Substitutions in a minibinder against a Dictyoglomus phosphoesterase

The target is a phosphoesterase from Dictyoglomus.

Target sequence: MVKIGVISDTHLPSRFPYLPQVIVEKLQGVNLIIHAGDWEDIFFLPELQRIAEVVGVHGNMDNFEVKRVLPAKRIITVENVKIGITHGSGAPWGIKERVRNVFEGETLNAIVFGHTHKAVIEWENNILFFNPGSPTDKFFTDKNTIGYLYVDKDKIWGEIVPIEI

Starting binder sequence: SHPRPPNMNADAFEVVTRTFNNYGADDQGLMKKKEAVDHALYAIETLKLSSRITRKQVEDIMALAEGGKMDMETWLTLMDKAFVIINQ

The two are predicted to dock like this:
């Protein structure tokens, strides 16, 4: 079984001048970290890499350095599960259809996205739509959260965990 | 940066500004007028102020924008008019 830590919309350093320790603590023991965009800046990537391999995409609020070094979308395979990763930039509504269209023609088991800062776990047509929310935002979400995805062979499921920040 | 308009407190200004920058603005820093009502209502709902203003009032305010797109200055000016109503 593979445990994946999933974060998005960290907006550092605007939210905090450093990576909050609670995020680091919650990510301990994961086999992989996904960051679904809106890092703002890349400075904390090495801290995440000390925990596990990091797979990241950029979002609409990312600075030039992040956009230069990270792609707009990724597809990864974990055991027998294919995961699409994209930020979902645009209006805060209609995001499931928008991220599905990013991967039109692909066969995926899950789509990981962000952007709205609101956590989502929803199954639609055998695809898991997963938004970890934002661990740092104080305005566009009622709860600060981190996500976990679990992969066992051909099965995937998710969990949203609130944090105190 | 833009100065905070007179009818928004700091939290309102942050939400209104971030709504434009994070959700509404295109790559040219312009928001489509056709989407402005929905973005305004999203910001107002985020601030828990939806009971203070109607969709029709927001529509009438956003109709004051000239052209098919608006910049941050126009967005802040029109949202400040919405906050005149909200604060009553």
């Amino acid at each position: 079984m593979v445990k994946i830590g999933v974060i998005s919309d960290t907006h550092l350093p605007s939210r905090f001048p450093y990576l909050p320790q609670v995020i680091v603590e919650k990510l301990q023991g994961v086999n992989l970290i996904i960051h679904a965009g809106d890092w703002e800046d890349i400075f904390f990537l090495p801290e995440l890499q000390r925990i596990a391999e990091v797979v990241g995409v950029h979002g609409n609020m990312d600075n030039f350095e992040v956009k230069r070094v990270l792609p707009a979308k990724r597809i990864i395979t974990v055991e027998n599960v294919k995961i699409g990763i994209t930020h979902g930039s645009g209006a805060p509504w209609g995001i499931k259809e928008r991220v599905r269209n990013v991967f039109e023609g692909e066969t995926l088991n899950a789509i990981v996205f962000g952007h709205t800062h609101k956590a989502v776990i929803e199954w639609e047509n055998n695809i898991l739509f997963f938004n970890p929310g934002s661990p740092t935002d104080k305005f566009f979400t009622d709860k600060n959260t981190i996500g976990y995805l679990y992969v066992d062979k051909d099965k995937i499921w998710g969990e949203i965990v609130p944090i105190e920040i | 940066s833009h100065p905070r308009p007179p009818n928004m407190n700091a939290d309102a200004f942050e939400v209104v500004t971030r709504t434009f920058n994070n959700y509404g603005a295109d790559d040219q820093g312009l928001m489509k007028k056709k989407e402005a009502v929905d973005h305004a209502l999203y910001a107002i709902e985020t601030l828990k102020l939806s009971s203070r203003i109607t969709r029709k009032q927001v529509e009438d305010i956003m109709a004051l924008a000239e052209g098919g797109k608006m910049d941050m200055e126009t967005w802040l000016t029109l949202m400040d008019k919405a906050f005149v109503i909200i604060n009553q």

Every structure and binding outcome here is a computed prediction, with no experimental measurement behind it.

1. Q: Does V15R make this binder stickier to the target? A: No, it is predicted to be far less sticky. In the starting design, which is the first baseline, V15 sits on the binder's first helix and rests against the target's F139 and F140. With arginine there, the binder has no reliable modelled placement. A long, charged side chain probably suits those two greasy rings much less well than a compact, nonpolar valine does. The baseline keeps V15.

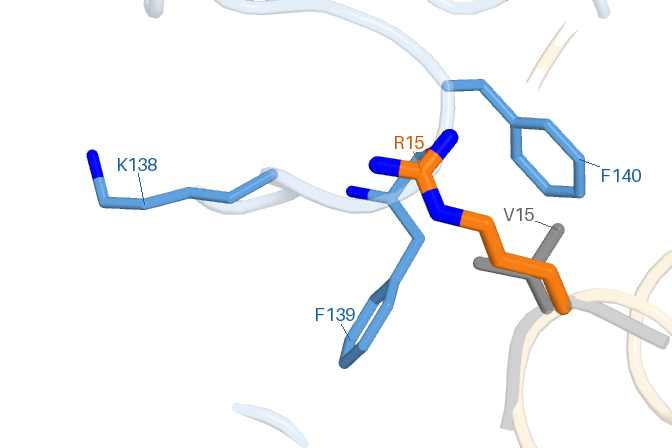
V15R beside target K138, F139 and F140, with the old side chain in gray, the new one in orange and target residues in blue. In every panel, a dashed line is a polar contact in that particular model; the description keeps to bonds found in a majority of the models.

2. Q: Would D38F strengthen how the binder grips the target? A: Yes, it strengthens predicted binding. The binder's D38, on the second helix, lies against the target's W93. Phenylalanine keeps that partner, and the binder's Y23 picks up a contact with target T116. The likely benefit is a better chemical match: aspartate prefers water or polar partners, whereas a phenyl ring offers tryptophan a broad nonpolar surface. This candidate becomes the baseline.

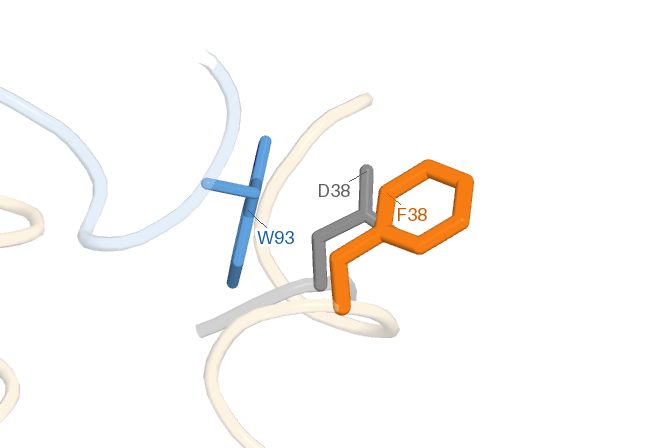
The binder's D38F substitution next to target W93.

3. Q: Could Y23F and H39F together give the binder a tighter hold on the target? A: Yes, the predicted hold is tighter. On the first helix, binder Y23 nestles among target A91, P92, H115, T116 and F140, and hydrogen bonds to the backbone of H115. F23 gives up that bond but keeps all those neighbors. On the second helix, H39 touches target A91 and W93, and F39 extends this to P92. Elsewhere, binder K48 gains a salt bridge to target D142, while binder D11, E14 and R18 lose theirs to target K138, R15 and D137, respectively. Less polar rings may suit this largely nonpolar patch well enough to outweigh the losses, though neither substitution can be credited alone. Both enter the baseline.

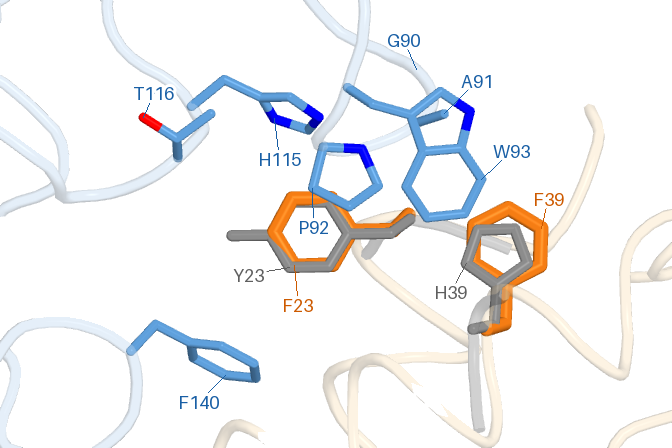
Y23F and H39F among target residues including A91, P92, W93, H115 and F140.

4. Q: Is F39W a neutral change as far as binding goes? A: No, it is predicted to be highly detrimental. F39 on the binder's second helix meets target A91, P92 and W93, whereas tryptophan meets G90 and A91. The binder shifts, its N21 and N22 both leave target M61, and N22 loses a backbone hydrogen bond with target N60. The double ring seems too bulky to fit without disturbing the other helix. F39 stays.

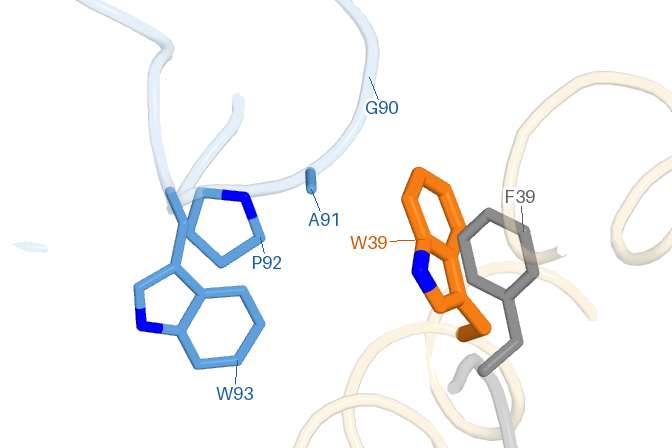
F39W alongside target G90, A91, P92 and W93.

5. Q: Does V15K make this binder stickier to the target? A: No, the prediction is that it is much less sticky. Valine's contacts from the first helix to target F139 and F140 give way to a complex that cannot be modelled with confidence. Lysine is slimmer than arginine, but it too is long and charged, which suggests the same mismatch with the aromatic pair. The baseline is unchanged.

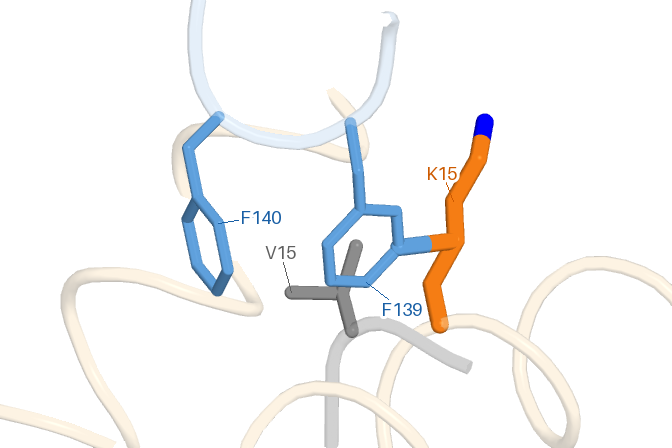
V15K next to target F139 and F140.

6. Q: Would F38W strengthen how the binder grips the target? A: No, it weakens the predicted grip. F38 on the binder's second helix leans on target W93. In this candidate the binder docks differently, with W38 against target P92, H115 and F140, a spot that binder F23 occupies in the baseline. Aromatic character alone is apparently not enough at position 38, and the larger ring may encourage an arrangement that is poorer overall. F38 is retained.

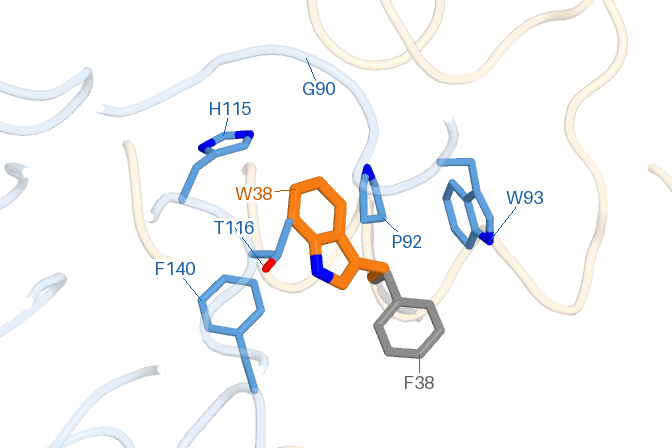
F38W with the two binders superimposed, near target residues including P92, W93, H115 and F140.

7. Q: Could T46I give the binder a tighter hold on the target? A: No, the computed hold stays similar. T46, on the binder's second helix, touches target F140, and isoleucine does the same. Both side chains branch close to the backbone, so they may present much the same surface to the ring, with threonine's hydroxyl mattering little. The baseline keeps T46.

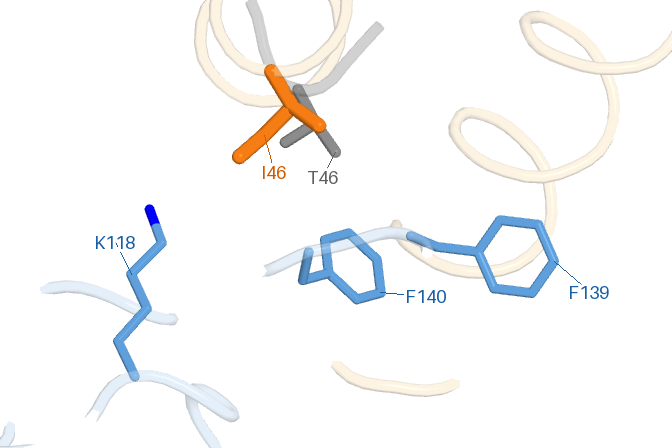
T46I near target K118, F139 and F140.

8. Q: Is pairing F39H with K48A a neutral change as far as binding goes? A: No, it is very detrimental to predicted binding. In the baseline, F39 on the second helix lies against target A91, P92 and W93, and K48, in a binder loop, forms a salt bridge with target D142. The candidate has no dependable docking position. Histidine returns a more polar ring to a nonpolar patch and alanine cannot make the salt bridge, so either or both could be responsible. Neither is kept.

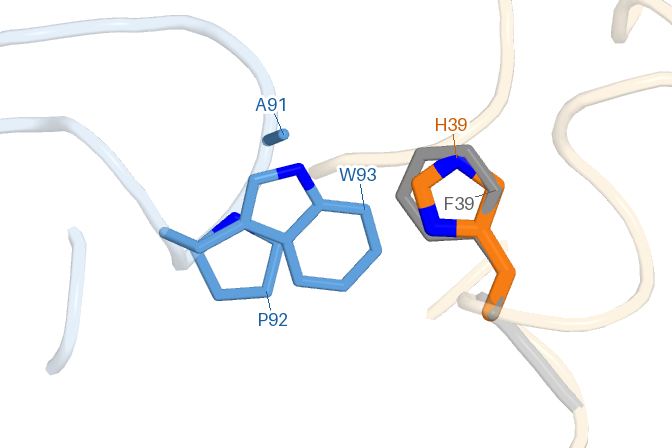
F39H overlaid on the baseline complex, with target A91, P92 and W93.

9. Q: Do T19N and N21M make this binder stickier to the target? A: No, it is expected to be far less sticky. Both positions are on the binder's first helix, where T19 only grazes target F140 and N21 rests on target M61. The candidate adopts another orientation, in which neither new residue keeps a consistent contact. Methionine might seem a natural partner for M61, but that pairing does not appear. The modest original contacts do not explain so large a drop, and both substitutions are left behind.

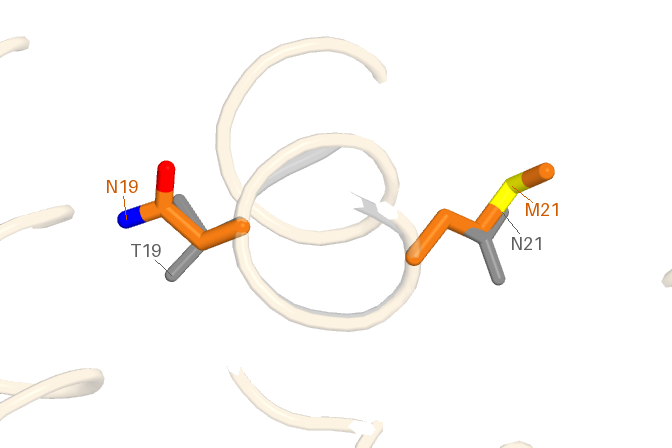
T19N and N21M with the two binders superimposed and no target residue near enough to draw.

10. Q: Would V15F strengthen how the binder grips the target? A: No, it greatly weakens the modelled grip. A ring on the first helix sounds like good company for target F139 and F140, yet replacing the valine that touches them leaves no trustworthy binding arrangement. Phenylalanine is uncharged, so charge cannot be the whole story at this position. Arginine, lysine and phenylalanine are all larger than valine, making limited room the simplest shared explanation. V15 remains.

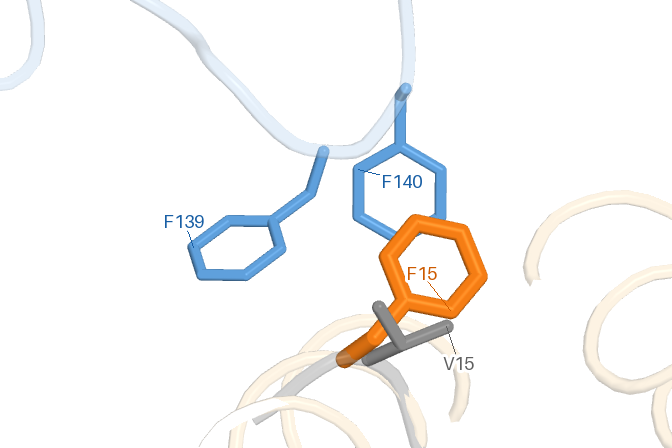
V15F overlaid on the baseline complex, beside target F139 and F140.

11. Q: Could N22S and T46H give the binder a tighter hold on the target? A: No, the predicted hold is much looser. On the first helix, S22 preserves asparagine's hydrogen bonds with target N60 and its contact with M61. On the second, H46 still touches target F140. Binder E14 even regains its salt bridge to target R15, and binder R18 meets and hydrogen bonds to target H11, while binder F39 loses target P92. These contacts do not readily account for the result, a reminder that extra interactions need not mean a better design. The baseline stands.

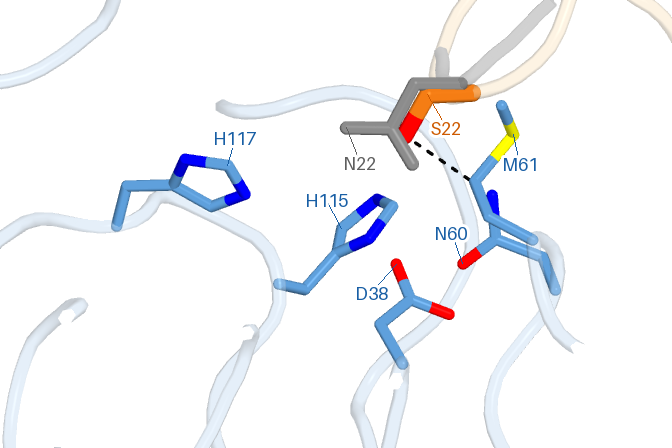
N22S among the target's D38, N60, M61, H115 and H117.

12. Q: Is combining N22W with F23L a neutral change as far as binding goes? A: No, it is computed to be severely detrimental. These neighbors on the binder's first helix do different jobs: N22 hydrogen bonds with target N60 and touches M61, while F23 sits among target A91, P92, H115, T116 and F140. With both replaced, the binder's placement becomes uncertain. Tryptophan may crowd a site suited to a small polar residue, and leucine may fill the space of a flat ring poorly, but the effects cannot be separated. Neither goes forward.

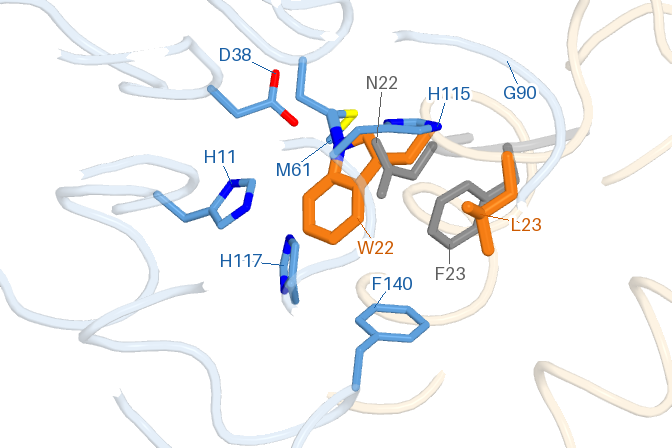
N22W and F23L with target residues including H11, M61, H115, H117 and F140.

13. Q: Do E14K and F23W make this binder stickier to the target? A: No, it comes out far less sticky in the prediction. On the baseline's first helix, E14 touches target F139, and F23 spans target A91, P92, H115, T116 and F140. The candidate sits differently, leaving K14 without a stable partner and W23 against only target G90. Tryptophan may be too big for the site, and the charge reversal may be unwelcome near target R15, though neither is tested alone. The baseline keeps E14 and F23.

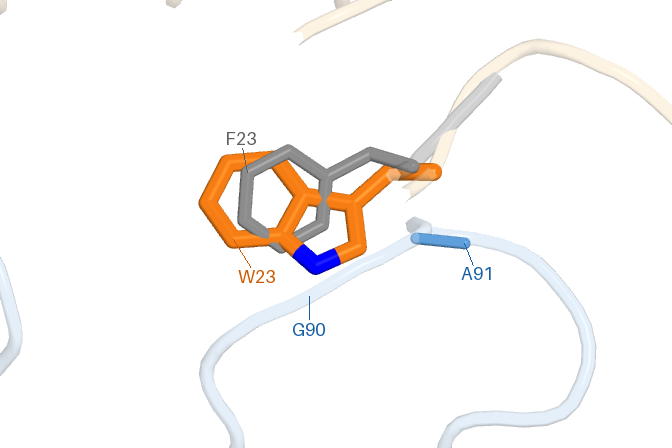
F23W with the two binders superimposed, near target G90 and A91.

14. Q: Would F38M and Y42I strengthen how the binder grips the target? A: No, they sharply weaken the predicted grip. On the binder's second helix, F38 meets target W93, and Y42 meets target P92 and F140. Neither replacement holds a lasting contact. The binder shifts, separating its N21 from target M61 and its F39 from target A91 and P92. Methionine and isoleucine are both hydrophobic, so ring shape or reach probably matters at one or both positions. Both rings stay in the baseline.

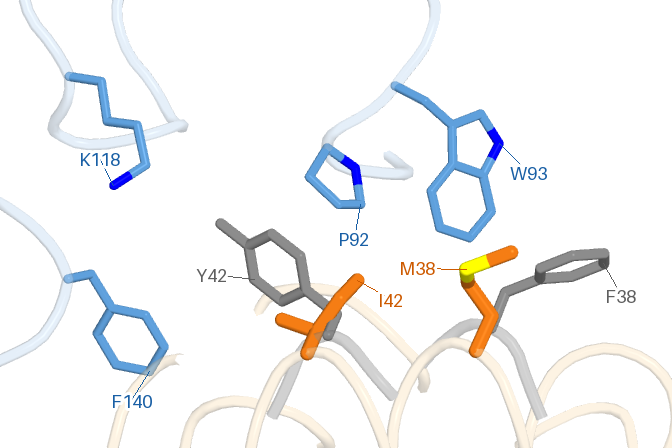
F38M and Y42I with target P92, W93, K118 and F140.

15. Q: Could R18F give the binder a tighter hold on the target? A: Yes, the predicted hold is far tighter. In the baseline, R18 on the first helix touches target F140 and makes no salt bridge. Phenylalanine keeps that contact and also reaches target H11, M61 and H117. Elsewhere, binder D11 forms a salt bridge with target K138, binder N22 hydrogen bonds to the backbone of target H115, and binder T46 meets target F139. Binder F39 loses target P92, and binder K48 loses its bridge to target D142. A neutral ring likely fits among histidines, methionine and phenylalanine better than an unpaired charge does. This candidate becomes the baseline.

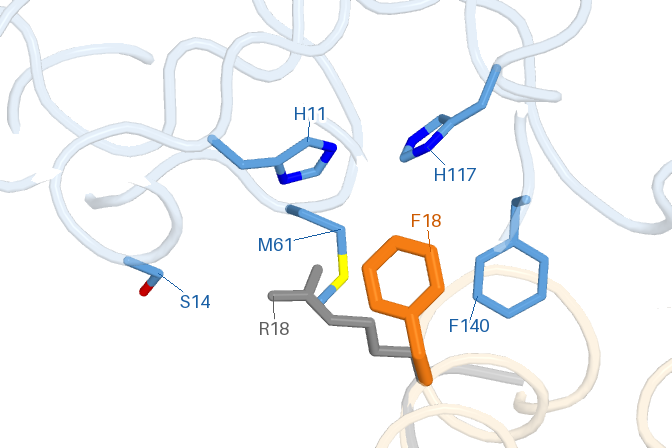
R18F among target H11, S14, M61, H117 and F140.

The best design overall carries R18F, Y23F, D38F and H39F. It is predicted to bind far better than the starting design, and its interface is modelled with confidence.

Final binder sequence: SHPRPPNMNADAFEVVTFTFNNFGADDQGLMKKKEAVFFALYAIETLKLSSRITRKQVEDIMALAEGGKMDMETWLTLMDKAFVIINQ

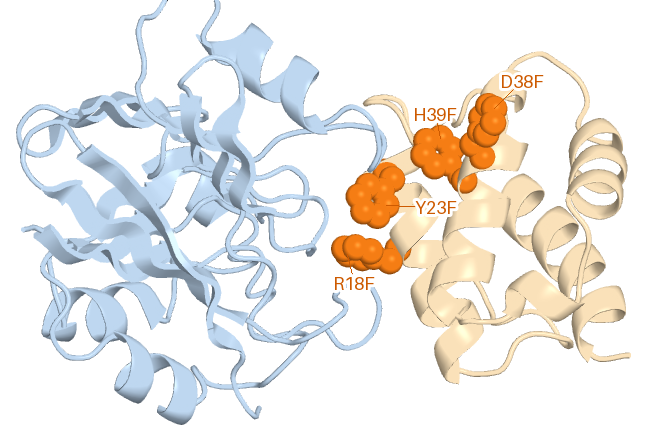
The whole final complex, with the target in pale blue, the binder in pale orange and the side chains that differ from the start as orange spheres.

So what does this target want from a binder? The predictions favor aromatic rings of moderate size, presented by two helices to the target's loops. On the first helix, F18 lies among target H11, M61, H117 and F140, and F23 among target A91, P92, H115, T116 and F140. On the second, F38, F39 and Y42 cover the target's A91 to W93 stretch. The evidence is clearest for phenylalanine at 18 and 38, each introduced alone, while F23 and F39 are supported as a pair.

Around those rings, the favored design keeps a small nonpolar V15 against target F139 and F140, a hydrogen-bonding N22 at target N60 and H115, and N21 beside target M61. Binder position 46 accepts threonine or isoleucine about equally. The binder's acidic D11 and E14 pair with target K138 and R15, although salt bridges come and go as designs improve and seem less decisive than close nonpolar fit.

The predictions argue against large side chains at binder position 15, whether charged or not, against tryptophan at 38 or 39, and against removing the rings at 38 and 42 together. Tryptophan at 22 or 23 also fares poorly, though it appears only alongside other substitutions. Throughout, they favor a side chain that matches the available space over one that is simply bigger or greasier.